The target is an ABM domain-containing protein from Roseobacter.

Target sequence: MGVSEPVAEVVTFRLATGVAPEEFLKAANGIAPFLRASGAVISRTLSVDADGLWTDHITWTSMSAAKTAAQELMQRPEAMPMLKAIEEGSATMRHAPIMLTMD

Starting minibinder sequence: NEEIEKVKKRIEEVKDMIKVRFKMKGAFRRFFEEAAELLSEEEIEEFYELPKKQLEDLYEELEELYKKLERLEKEAQ

Every structure and effect described here comes from a computer's prediction of the interface, not from measurement.

What does the binder mutation D16Q do? In the first helix, D16 rests against the target's M80 and K84, forming a salt bridge with the lysine.

Result: Computed binding goes down relative to the starting design, and the binder can no longer be placed reliably. Neutral glutamine cannot form the salt bridge, which may explain the loss.

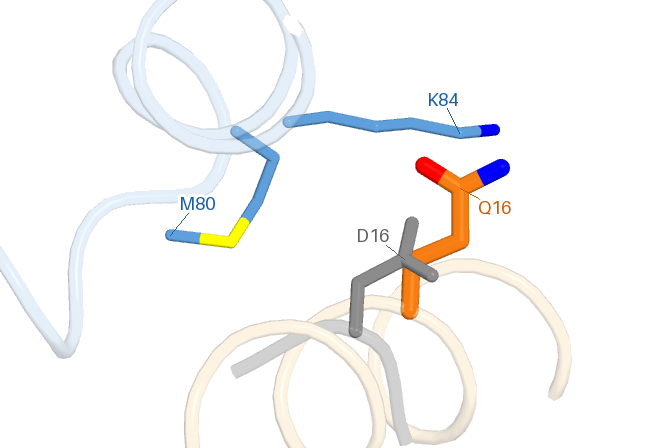
D16Q, with the old side chain in gray, the new one in orange, and target residues M80 and K84 in blue. Each close-up shows one of several predicted models, with close polar atoms joined by dashes; some don't hold up in repeat predictions, and the text doesn't count them.

How do A27L, R30S and F47H fare together? In the first helix, A27 touches target A91 and R30 has no lasting partner. In the second, F47 lies against target K67.

Result: The set is predicted to be tolerated, with little change, and is not kept. L27 reaches target A91, T92 and M93, while H47 only grazes target Q71 and binder L50 loses that residue. The gains and losses may cancel.

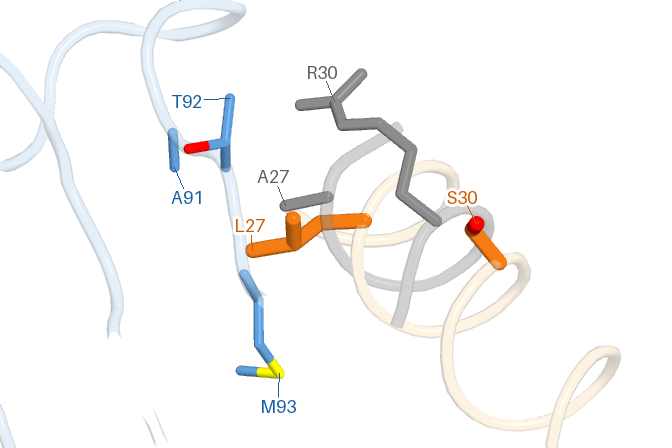
A27L and R30S, shown with target A91, T92 and M93.

What about E43F? This second-helix glutamate only brushes the target's S64 and K67.

Result: The candidate underperforms in silico and has no dependable docked position. An acid may suit these polar neighbors better than an aromatic ring does.

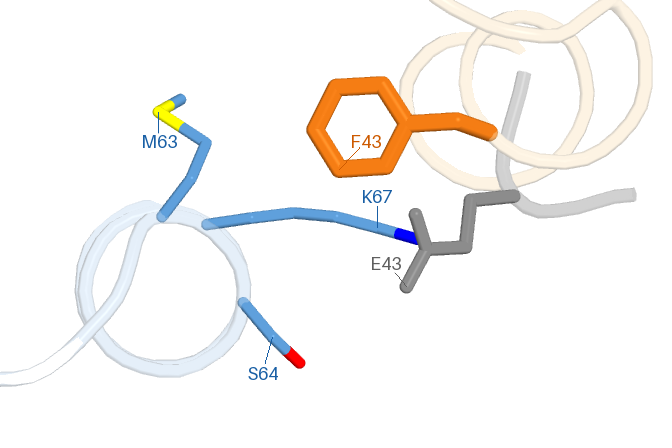
E43F laid onto the earlier design's pose, near target M63, S64 and K67.

What happens with R21K, L39K and Q54R? First-helix R21 touches target M74, L39 in the connecting loop touches target M63, and second-helix Q54 meets target Q75.

Result: The combination is expected to reduce affinity. Its placement on the target is too uncertain to supply an explanation, and no single mutation can be blamed.

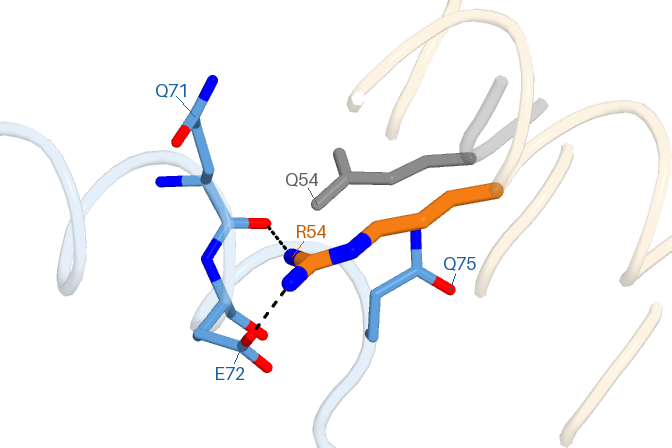
Q54R beside target Q71, E72 and Q75.

How does M24F affect the design? M24 sits in the first helix, against the target's M74.

Result: Computed binding goes up sharply, making this the running best. F24 nestles against target L83, I86 and A91, and its broad, rigid ring probably fills this hydrophobic patch better than methionine. Elsewhere, binder F31, A35 and L39 pick up target A66, M63 and S64, respectively, while A27 loses target A91.

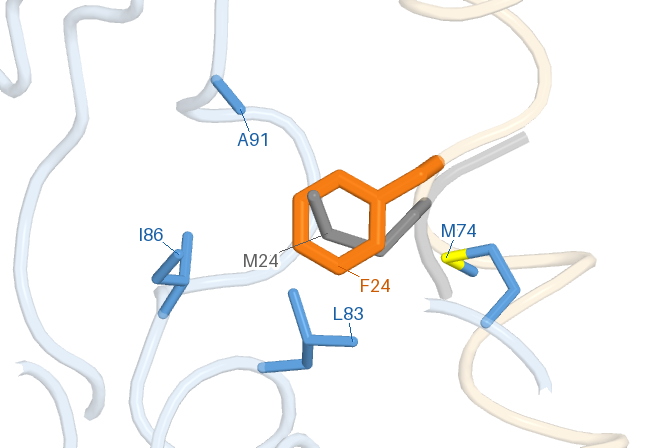
M24F among target M74, L83, I86 and A91.

With F24 in place, what does A27F do? A27, about a helical turn away, now just skims target M93.

Result: The mutation is predicted to be highly damaging. F27 reaches target V11, A91, T92 and M93, but binder F24, R30 and F31 lose target A91, R94 and A66, respectively. The added ring seems to crowd its neighbors out of useful positions.

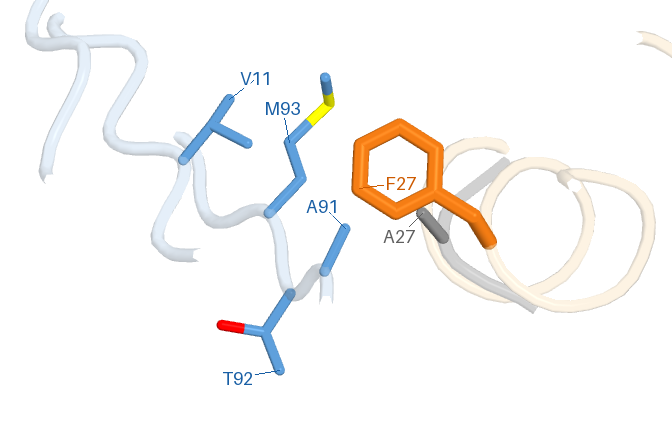
A27F with target V11, A91, T92 and M93.

What comes of E34V, E43D and L50I? Late in the first helix, E34 forms a salt bridge with target R94 and a hydrogen bond to the backbone of target H95. In the second, E43 hydrogen-bonds to target S64 and L50 touches target Q71.

Result: This candidate underperforms in silico by a wide margin. I50 still touches target Q71, but V34 has no stable partner and D43 merely grazes target K67. Losing the polar links of both glutamates is a likely cause.

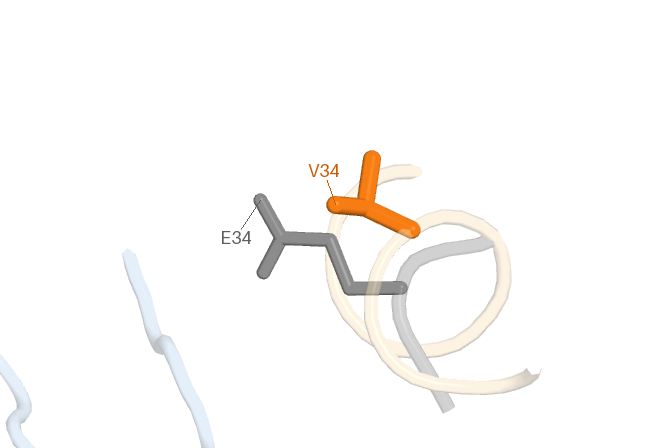
E34V, with the old binder laid onto the new pose and no target residue close enough to draw.

What follows from E12K and L58N? Neither first-helix E12 nor second-helix L58 contacts the target consistently.

Result: The pair outperforms the running best in silico, and both mutations are carried forward. N58 hydrogen-bonds to target Q75, and binder Q54 gains a hydrogen bond to the backbone of target Q71. These bonds may outweigh any repulsion between K12 and nearby target K84, though neither mutation is tested alone.

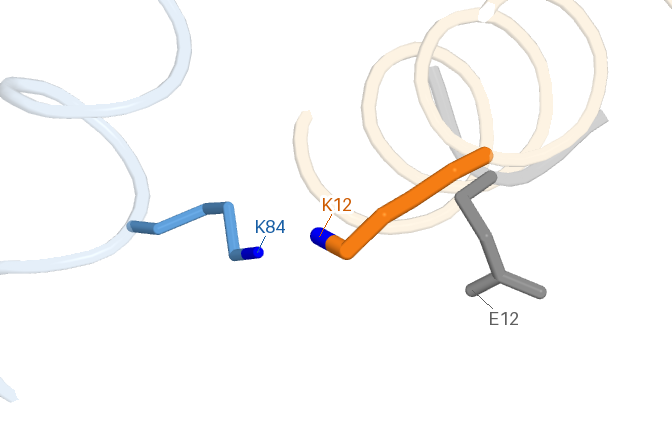
E12K near target K84.

Where do M17E, E46Q and F47S lead? First-helix M17 lies against target Q75 and M80. On the second helix, E46 forms a salt bridge with target K67, which F47 also touches.

Result: Computed binding goes down steeply. E17 keeps target Q75 but loses M80, while Q46 and S47 hardly reach target K67 and Q71. Binder E13 and D16 also slip off target P77 and M80. Removing two hydrophobic side chains and a charge pair probably loosens both helices' hold.

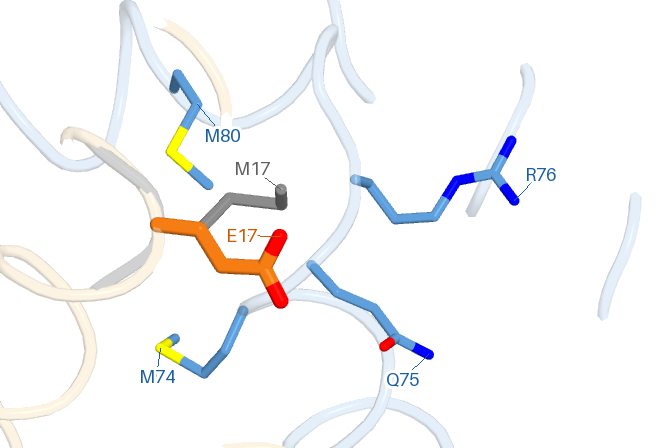
M17E with target M74, Q75, R76 and M80.

How do E13D, F28W and Q54N compare with the running best? In the first helix, E13 touches target P77, and F28 touches target A70 and M74. Q54 rests on target Q75 and bonds to the backbone of target Q71.

Result: Together they are expected to reduce affinity. D13 keeps its contact and W28 adds target Q71, but N54 loses the backbone bond, and binder R21 and F24 lose target M74. The shorter amide or the bulkier ring could be responsible.

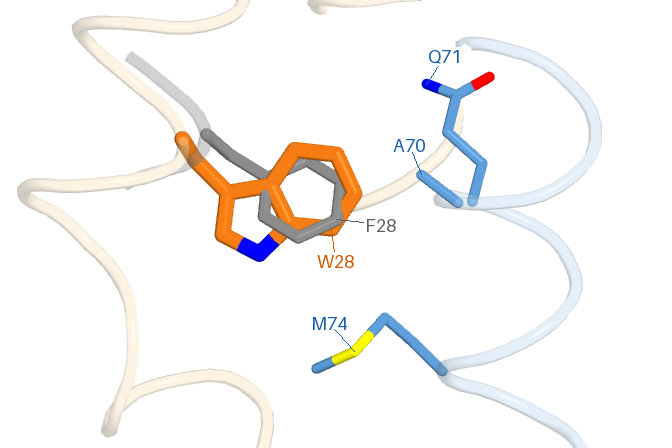
F28W beside target A70, Q71 and M74.

What does A27F do now that the binder carries K12 and N58? A27 still makes only glancing contact with target M93.

Result: It underperforms in silico here too. F27 settles on target A91, T92 and M93, while binder F24 again loses target A91 and R30 loses target R94. The repeated pattern supports the idea that the two rings compete for space.

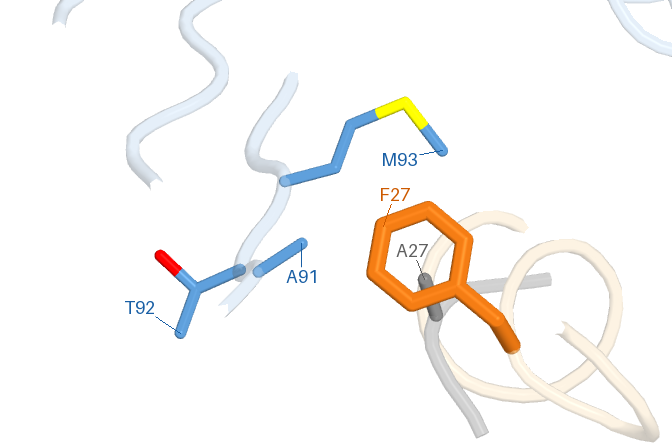
A27F with target A91, T92 and M93.

What is the effect of R21K, E46D and Q54E? R21 leans on target M74, E46 pairs with target K67, and Q54 contacts target Q75 and the backbone of target Q71.

Result: These conservative-looking swaps are predicted to be very damaging. K21 gains hydrogen bonds to target Q75 and the M74 backbone, but the salt bridge at 46 and the backbone bond at 54 disappear. Aspartate is probably too short for the first, and glutamate lacks the amide donor for the second.

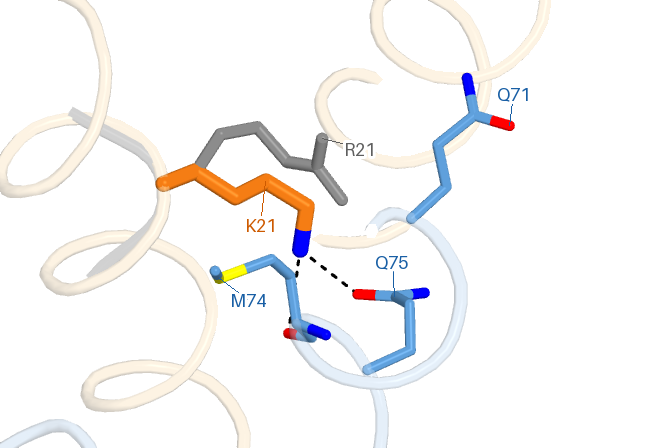
R21K near target Q71, M74 and Q75.

What if A27F comes with L39V? A27 sits at the edge of target M93, while loop residue L39 spans target M63, S64 and K67.

Result: There is a large drop in computed binding. F27 contacts target V11, A91, T92 and M93, and binder F24 once more loses target A91. The smaller V39 retains only target M63, so reduced loop contact may add to the crowding problem.

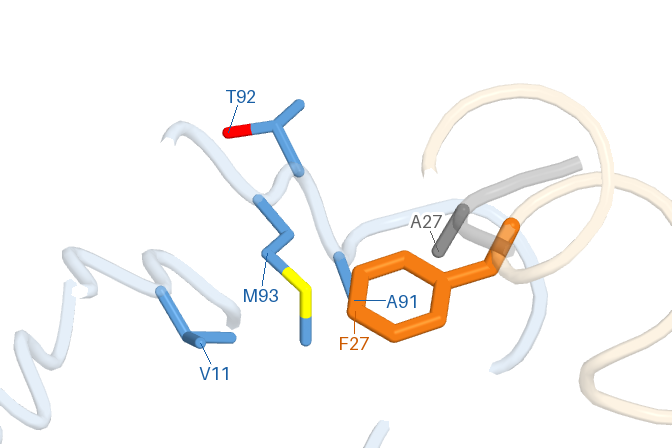
A27F amid target V11, A91, T92 and M93.

How does the design respond to F31Y, L50K and Q54D? First-helix F31 touches target A66, K67, A70, M93 and H95. L50 and Q54 both engage target Q71, and Q54 also meets target Q75.

Result: The candidate underperforms in silico. Y31 keeps only target M93 and H95, adding a hydrogen bond to the histidine. K50 scarcely reaches target Q71, and D54 loses the bond to its backbone. Any of these changes could contribute.

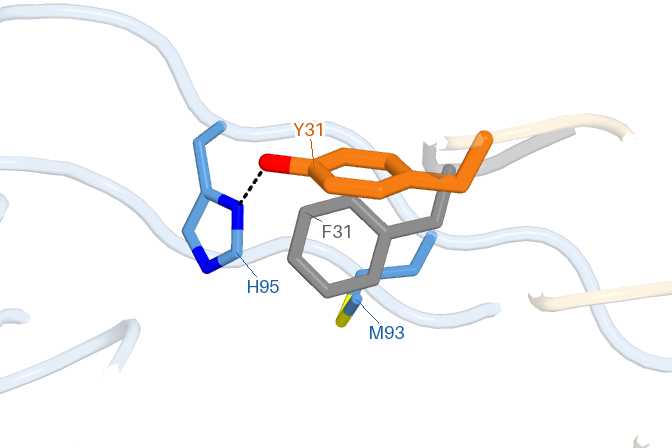
F31Y with target M93 and H95, the old binder laid onto the new pose.

What does Q54D do alone? It replaces the glutamine that lies against target Q75 and bonds to the backbone of target Q71.

Result: Computed binding goes down. D54 still touches target Q75, but the backbone bond is gone, as it was with asparagine and glutamate. Glutamine appears to offer a useful mix of reach and hydrogen-bond donation, and its loss could account for the previous result.

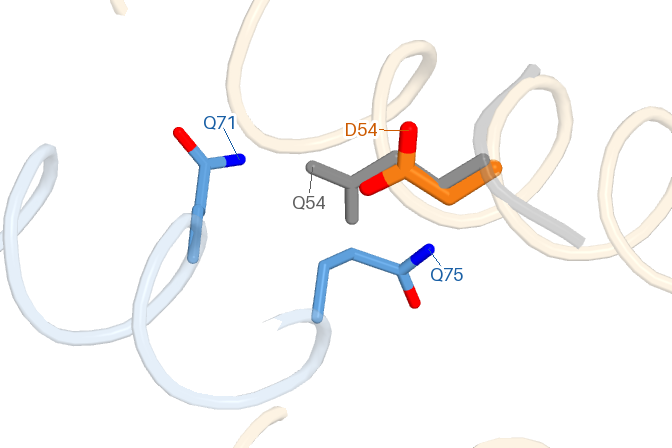
Q54D beside target Q71 and Q75.

What about K19E, F31Y and P51S? First-helix K19 has no regular partner, F31 occupies its patch between target A70 and H95, and second-helix P51 lightly brushes target Q71.

Result: This set is expected to enhance affinity and becomes the running best. Y31 hydrogen-bonds to target H95, S51 hydrogen-bonds to target Q71, and E19 just reaches target K84. Binder R21 also gains a bond to target Q75. The new bonds may help, as may removing proline from a helix, but the credit cannot be divided.

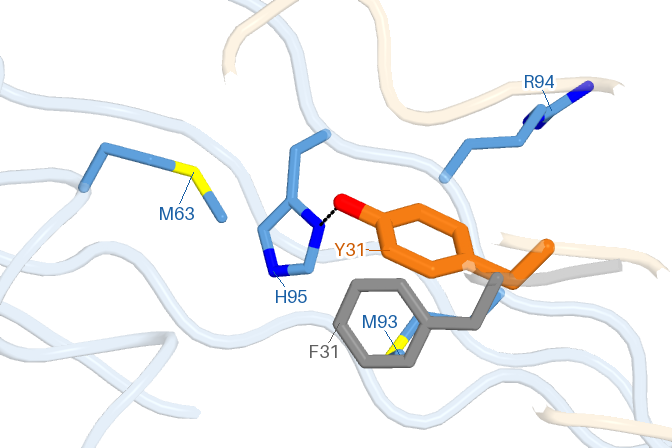
F31Y with target M63, M93, R94 and H95, the old binder laid onto the new pose.

How do L39F, E46Y and F47V play out? L39 touches target M63 and K67, E46 forms its salt bridge with that lysine, and F47 covers target K67, A70 and Q71.

Result: The trio is predicted to be damaging. F39 keeps only target K67, Y46 finds no lasting partner, and V47 just skims target Q71. Binder L38 also loses target M63, H95 and A96, suggesting that the loop no longer sits as snugly.

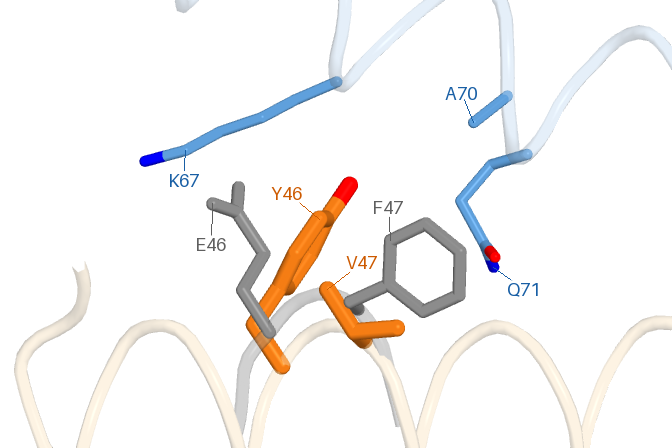
F47V and E46Y near target K67, A70 and Q71.

The best design overall carries E12K, K19E, M24F, F31Y, P51S and L58N. It far outperforms the starting design in silico, and its interface is predicted with confidence.

Final sequence: NEEIEKVKKRIKEVKDMIEVRFKFKGAFRRYFEEAAELLSEEEIEEFYELSKKQLEDNYEELEELYKKLERLEKEAQ

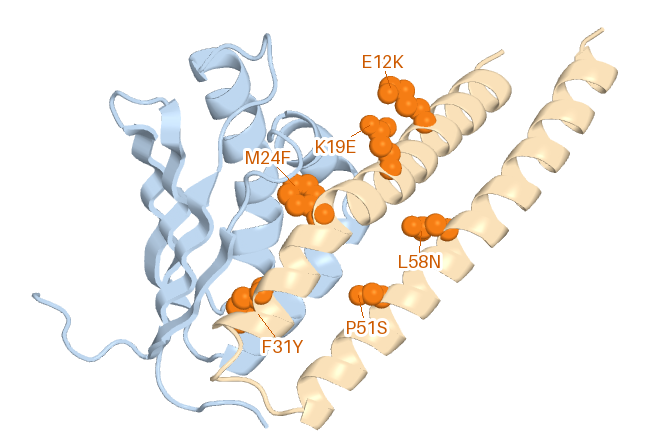
The whole final complex, with the target in pale blue, the binder in pale orange, and side chains that differ from the start as orange spheres.

For this target, the predictions favor a hydrophobic stripe on the binder's first helix. M17, V20, F24 and F28 cover the target surface around M74, M80, L83 and M93, and phenylalanine at 24 is the clearest single gain. Further along, they favor an aromatic residue at 31 beside target H95, leucines at 38 and 39 against target M63, and phenylalanine at 47 over target K67 and A70.

Around that core, the preferred designs place acids at 16 and 46 to pair with target K84 and K67. Neutral polar residues S51, Q54 and N58 face target Q71 and Q75. Much of this evidence comes from grouped mutations, so individual preferences remain tentative.

The predictions argue against phenylalanine at 27 alongside F24, phenylalanine at 43, removing the charge at 16, and aspartate at 54. Less directly, they also discourage shortening or neutralizing E46 and giving up the hydrophobic side chain at 17.